Biochemist: The target is a PPOX class F420-dependent oxidoreductase from Amycolatopsis: MAKNAPPRRLDDAALSDFLAGHTFGALATVKRDGRPHLSTVLYAWDPETREIRISTTEDRLKVKQLRNNPTASLYVSSADHWSFAVVEGTAELSEVTRTPEGERRLYITLKTDKLYGTALDIA

The starting binder is a nanobody, numbered sequentially along its chain: QVQLQESGGGLVQPGGSLRLSCAASGDISSFEASGWYRQSPGKQRELVATIITEIGPSHVYSVKGRFTISRENAKNAWYLQMNSLKPEDTGVYYCHAIGPDFRQSWGQGTQVTVSS

Structural biologist: All structures and outcomes here come from computed predictions rather than measurements.

Biochemist: The first step is I98Y, in CDR3, where the binder's Ile98 rests against target Phe24 and Leu42. What happens to affinity?

Structural biologist: Predicted affinity falls. The variant has no reliable bound pose, perhaps because tyrosine is too bulky for this spot. The starting binder remains the parent sequence.

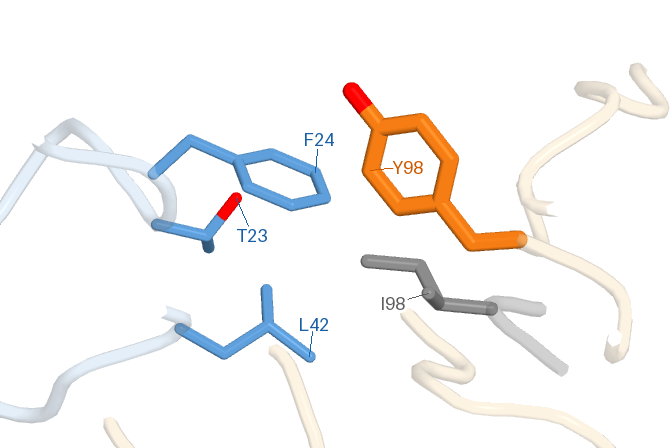
I98Y near target Thr23, Phe24 and Leu42, with the old side chain gray, the new one orange and target residues blue. Dashes in these pictures mark polar contacts in a single prediction; some don't hold up in repeat predictions, and the text doesn't count them.

Biochemist: Binder Glu32, in CDR1, touches target Leu42 and forms a salt bridge with Arg105. Binder Ile98 and Phe102 share target Phe24 and Leu42, with Phe102 also reaching Thr40. Could E32D/I98T/F102W boost binding?

Structural biologist: No, it is predicted to reduce binding. The pose is uncertain, and no single substitution can be blamed.

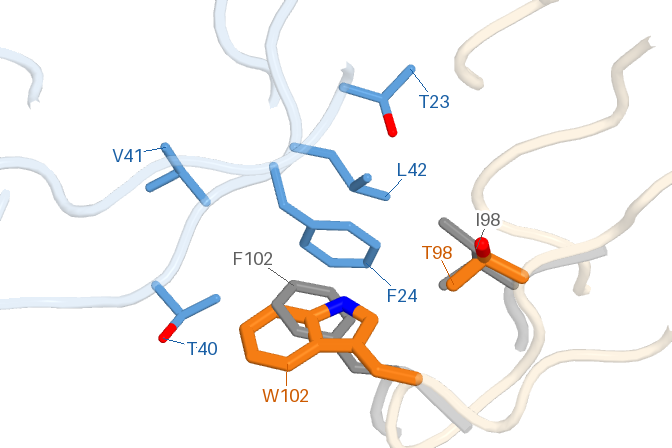
F102W and I98T beside target Thr23, Phe24, Thr40, Val41 and Leu42.

Biochemist: In CDR2, Glu54 only grazes target Ser55, Thr99 and Arg105. Is E54G worse at binding than the parent sequence?

Structural biologist: No, it's predicted to be better, and it carries forward. Glycine just brushes target Ser55, while binder Glu32 and Phe102 lose their packing on Leu42. The gain may come from extra backbone freedom or from shedding a poorly placed charge.

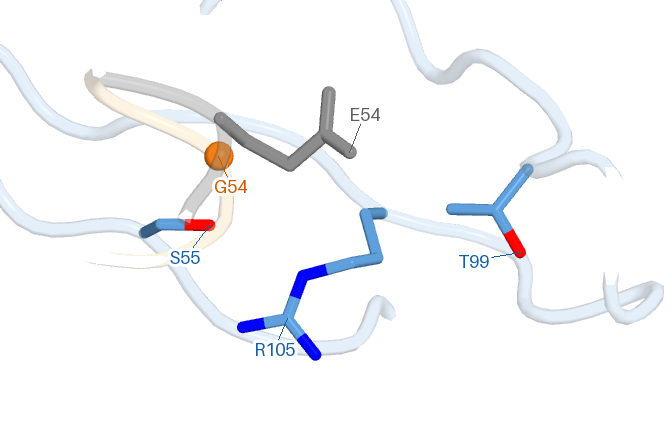
E54G with target Ser55, Thr99 and Arg105.

Biochemist: Ile52 in CDR2 now lies against target Thr23 and Tyr43. Would I52N compromise the binder's hold?

Structural biologist: Yes, the modelled hold weakens. Asparagine hydrogen-bonds to Thr23 and the backbone of Tyr43, but that probably fails to repay the lost hydrophobic packing and the cost of stripping water from an amide.

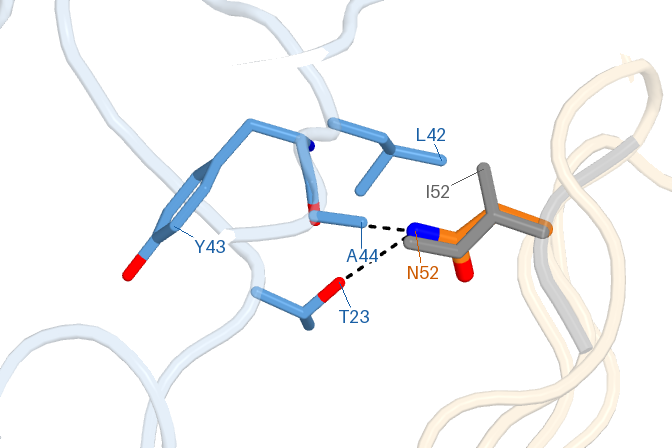
I52N among target Thr23, Leu42, Tyr43 and Ala44.

Biochemist: Binder Gly54 hardly meets target Ser55. What does G54D do to affinity?

Structural biologist: Computed affinity falls, even though aspartate gains a hydrogen bond to Ser55 and a salt bridge to target Arg105. Those contacts don't explain the result. Both acidic residues trail glycine here, suggesting that flexibility or small size matters more.

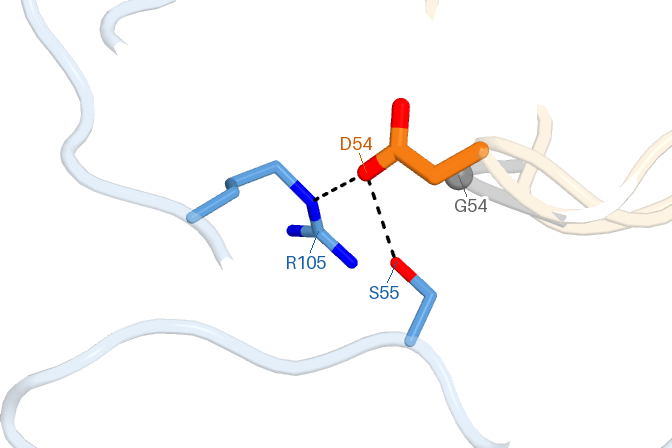
G54D beside target Ser55 and Arg105.

Biochemist: Ile55 in CDR2 nestles against target Ala44, Arg53, Ile54 and Ser55. Could I55R strengthen binding?

Structural biologist: No, predicted binding drops sharply, and no dependable pose emerges. A long, charged side chain probably fits this snug site badly, especially near the target's own Arg53.

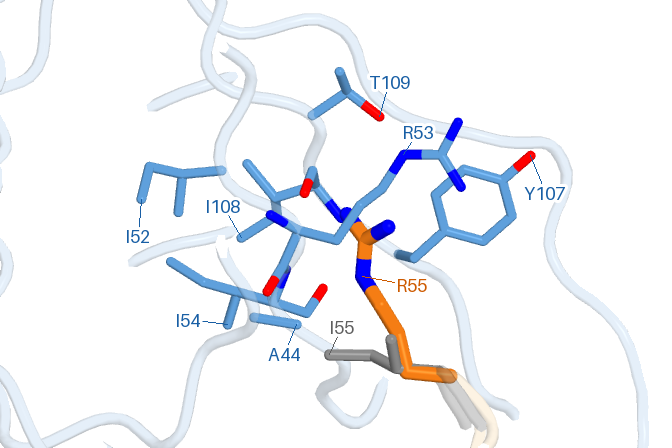
I55R laid onto the earlier design's pose, with target residues including Ala44, Arg53, Ile54 and Tyr107.

Biochemist: Phe102 in CDR3 covers target Phe24 and Thr40. Is F102S a poorer binder than the parent sequence?

Structural biologist: Yes, it's predicted to be poorer. Serine makes no lasting contact, and binder Glu32 loses its salt bridge to target Arg105. Serine is likely too small and polar to replace the ring.

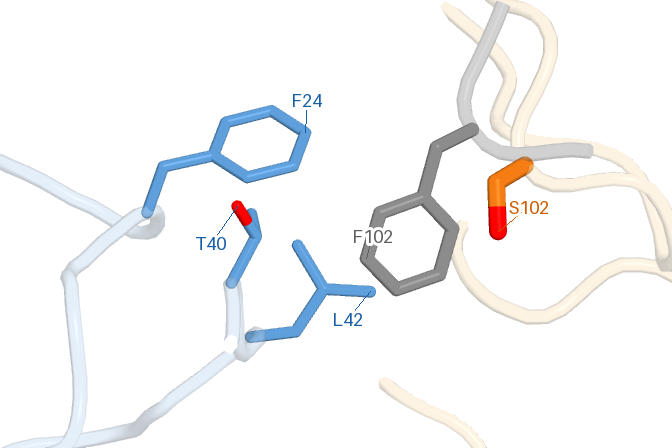
F102S near target Phe24, Thr40 and Leu42.

Biochemist: Binder Ile98 still sits on target Phe24 and Leu42. Would I98V loosen the hold?

Structural biologist: Unlikely; the hold is expected to tighten, and valine joins the parent sequence. It keeps both contacts, while binder Ala33 gains target Leu42 and binder Phe102 gains Val41 and Leu42. A slightly smaller side chain may let its neighbours settle closer.

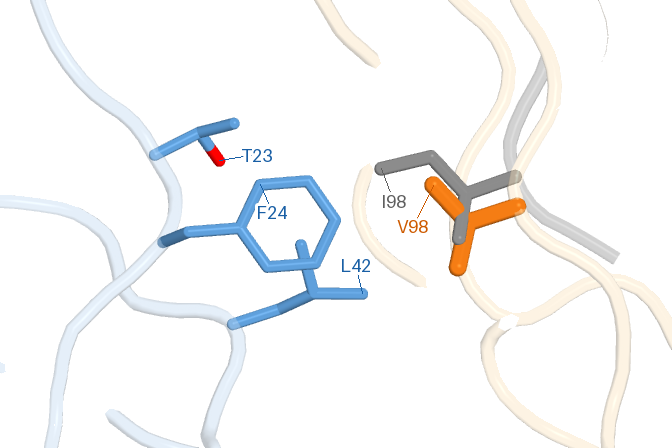
I98V with target Thr23, Phe24 and Leu42.

Biochemist: Binder Phe102 now spans target Phe24, Thr40, Val41 and Leu42. How does affinity respond to F102G?

Structural biologist: It falls in the prediction. Glycine has no stable contact with the target. As with serine, the likely cost is leaving a largely hydrophobic patch uncovered.

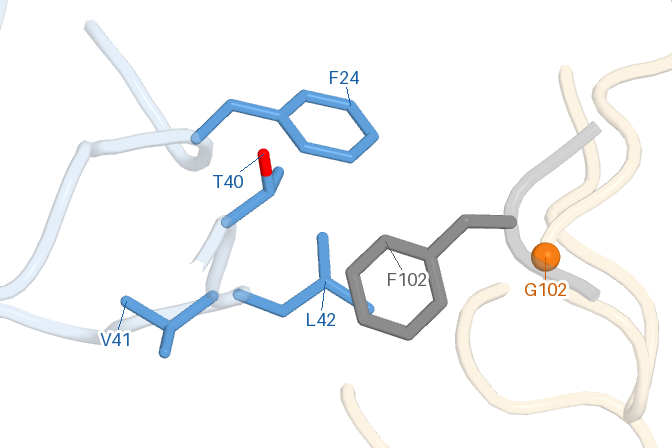
F102G beside target Phe24, Thr40, Val41 and Leu42.

Biochemist: The backbone of Thr53 in CDR2 hydrogen-bonds to target Ser55. In CDR3, His96 skims target Phe24, and Val98 contacts Phe24 and Leu42. Could T53S/H96G/V98I boost binding?

Structural biologist: No, computed binding is far weaker. Ser53 only grazes target Ser55, Gly96 has no steady partner, and Ile98 keeps valine's contacts. Nearby packing shifts, and binder Glu32 loses its salt bridge. The missing polar bonds and the return to isoleucine may all contribute, but this step can't separate them.

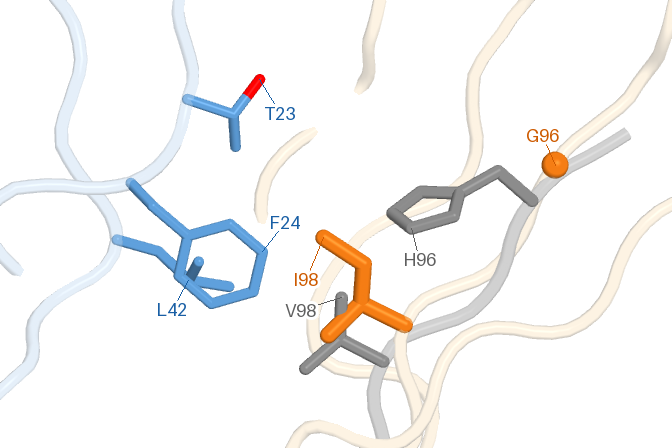
V98I and H96G near target Thr23, Phe24 and Leu42.

Biochemist: Ser29 in CDR1 brushes target Glu101, binder Ile52 leans on target Tyr43, and binder Thr53 has its backbone bond to Ser55. Is S29R/I52L/T53K worse than the parent sequence?

Structural biologist: No, it's predicted to bind better, so all three are kept. Arg29 remains marginal, while Leu52 contacts target Leu42, Tyr43 and Ala44. Lys53 retains the backbone bond, forms a salt bridge with target Glu103 and lies against Arg105 despite their like charges. The new packing and charge pair plausibly outweigh contacts lost by binder Ala33 and Ile55, though no substitution earns the credit alone.

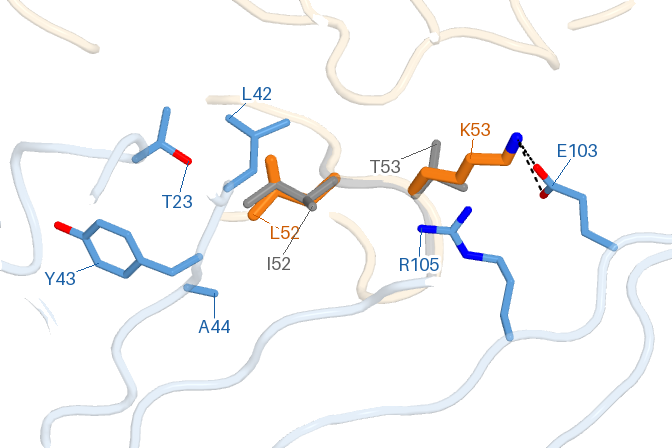
I52L and T53K with target Thr23, Leu42, Tyr43, Ala44, Glu103 and Arg105.

Biochemist: Pro100 in CDR3 makes no persistent contact. Would P100D compromise the hold?

Structural biologist: Unlikely; the modelled hold stays about the same, and proline is retained. Aspartate also finds no partner. Binder Phe102 loses its packing on target Phe24, Thr40 and Val41, so the contacts don't fully explain the level result.

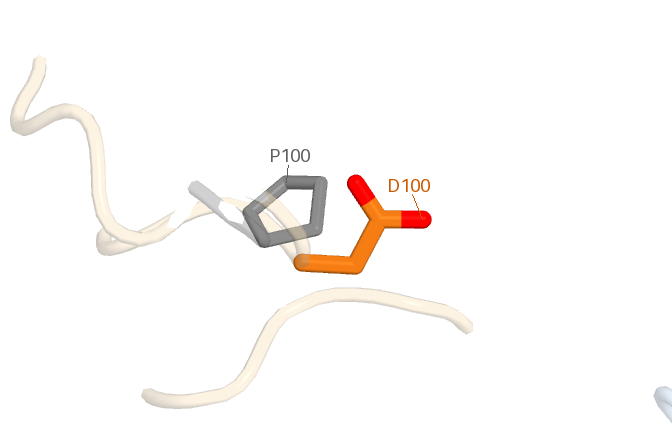
P100D, with no target residue close enough to draw.

Biochemist: Thr50 in CDR2 only just reaches target Thr23. What happens to affinity with T50S?

Structural biologist: Predicted affinity holds steady, and the parent sequence stands. Serine loses that faint contact, while binder His96 settles on target Phe24. The threonine methyl probably contributes little.

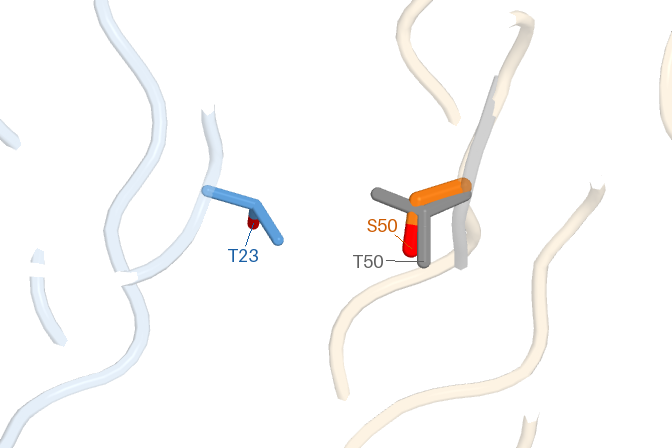
T50S near target Thr23.

Biochemist: Binder Glu32 pairs with target Arg105 but also lies near the like-charged Glu103. Could E32Y improve binding?

Structural biologist: No, it's expected to reduce binding. Tyrosine merely grazes target Leu42, and binder Val98 and Phe102 lose some packing. The salt bridge seems worth more than relief from the nearby repulsion.

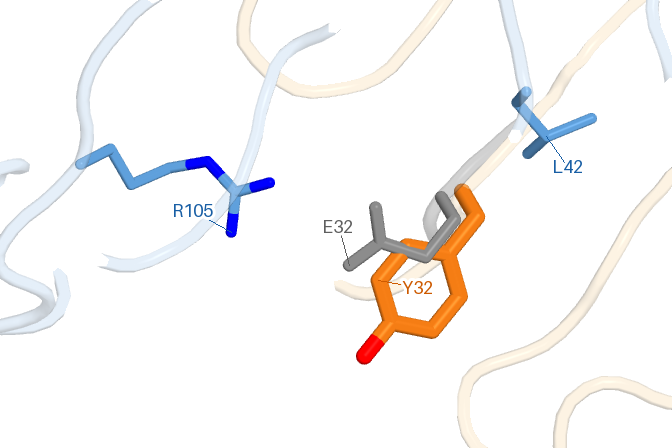
E32Y beside target Leu42 and Arg105.

Biochemist: Binder Val98 rests on target Phe24 and Leu42. Does V98M bind worse than the parent sequence?

Structural biologist: Yes, far worse in the prediction. Methionine keeps both contacts, but binder Phe102 loses target Phe24, Val41 and Leu42. The longer side chain may crowd its neighbour, consistent with valine beating isoleucine and isoleucine beating tyrosine.

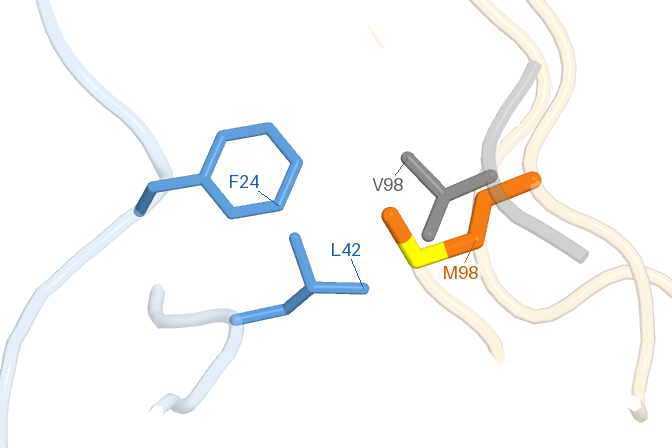
V98M with target Phe24 and Leu42.

Biochemist: Asp101 in CDR3 has no regular partner on the target. Would D101R weaken the hold?

Structural biologist: Unlikely; the computed hold is about the same, so aspartate stays. Arginine finds no partner either, though binder His96 gains packing on target Phe24. Charge probably matters little this far from the target.

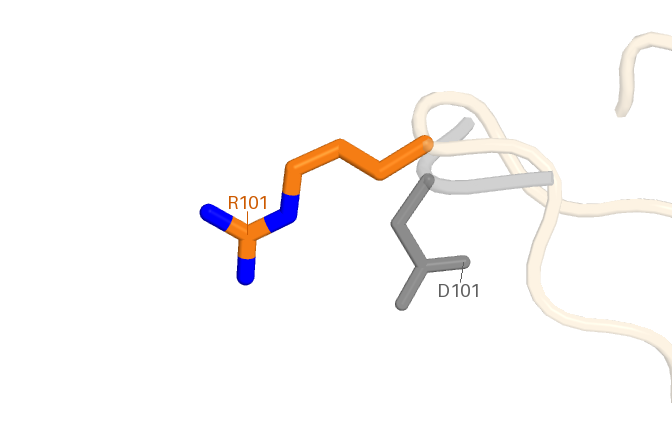
D101R, with no target residue within drawing range.

Biochemist: Ser58 in CDR2 has no stable target contact. What happens to affinity when S58I is introduced?

Structural biologist: Predicted affinity rises, and the substitution is kept. Isoleucine packs against target Ala44, probably extending the hydrophobic interface. Binder Ile55 replaces Leu52 on that alanine, and binder Phe102 leaves Phe24. In the framework, Leu47 gains target Thr23, and Gln44 hydrogen-bonds to the backbone of target Asp80.

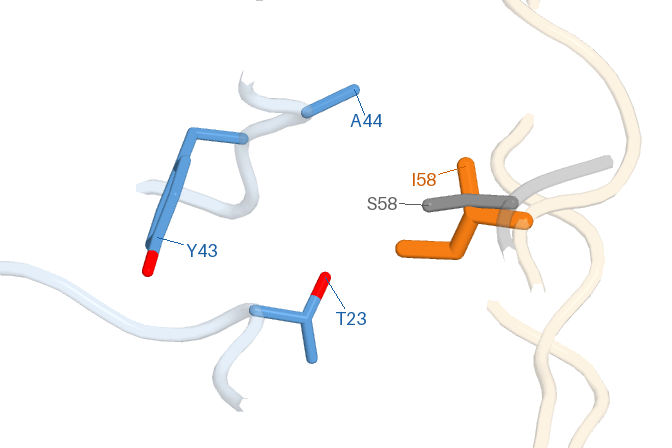
S58I near target Thr23, Tyr43 and Ala44.

Biochemist: Binder Leu52 now contacts target Leu42 and Tyr43. Could L52M boost binding?

Structural biologist: No, modelled binding declines. Methionine adds target Thr23, as does binder Tyr37, and binder Phe102 regains Phe24. However, binder Gln44 loses its bond to Asp80, and binder Leu47 and Ile55 lose target His22 and Ile54, respectively. These mixed changes offer no clear explanation, though branched leucine may fit better.

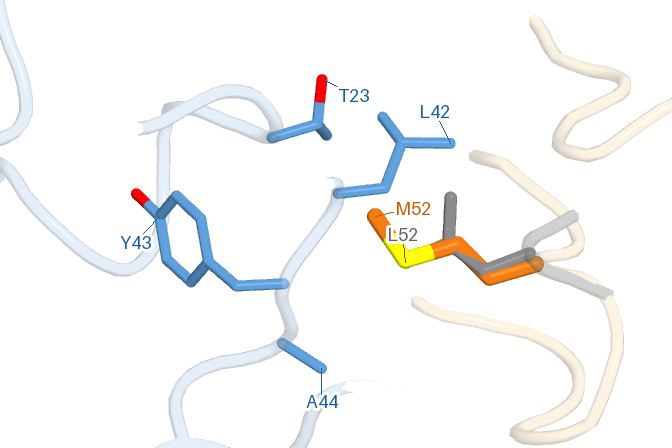
L52M among target Thr23, Leu42, Tyr43 and Ala44.

Biochemist: Which design comes out best overall?

Structural biologist: The one carrying S29R/I52L/T53K/E54G/S58I/I98V, which has a confidently modelled interface and is predicted to bind far better than the start: QVQLQESGGGLVQPGGSLRLSCAASGDIRSFEASGWYRQSPGKQRELVATILKGIGPIHVYSVKGRFTISRENAKNAWYLQMNSLKPEDTGVYYCHAVGPDFRQSWGQGTQVTVSS

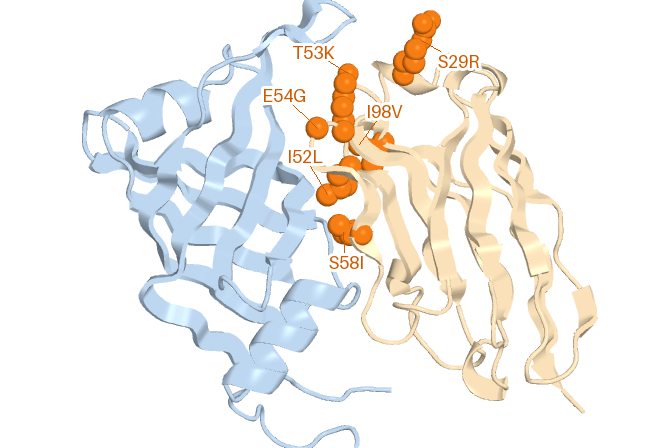
The final complex, with the target pale blue, the binder pale orange and side chains that differ from the start as orange spheres.

Biochemist: What does this target want from a binder?

Structural biologist: The predictions favor closely fitted hydrophobic side chains over target Phe24 and the strand from Thr40 to Ala44. On the binder, that means a compact valine at 98, a phenylalanine at 102, and the branched Leu52, Ile55 and Ile58. Framework Leu47, Val60 and Tyr61 extend the interface along the target's Asp17 to Thr23 stretch, although no substitution tests them.

Near target Ser55, Glu103 and Arg105, they favor glycine at binder position 54 and a salt-bridging Glu32. Binder Lys53 also suits this area, though its benefit is never isolated. Binder positions 50, 100 and 101 tolerate the substitutions tried.

They disfavor extra bulk at binder position 98, tiny residues at 102, arginine at 55, acids at 54, tyrosine at 32, and asparagine or methionine at 52. An added hydrogen bond or salt bridge is not enough by itself to improve predicted binding.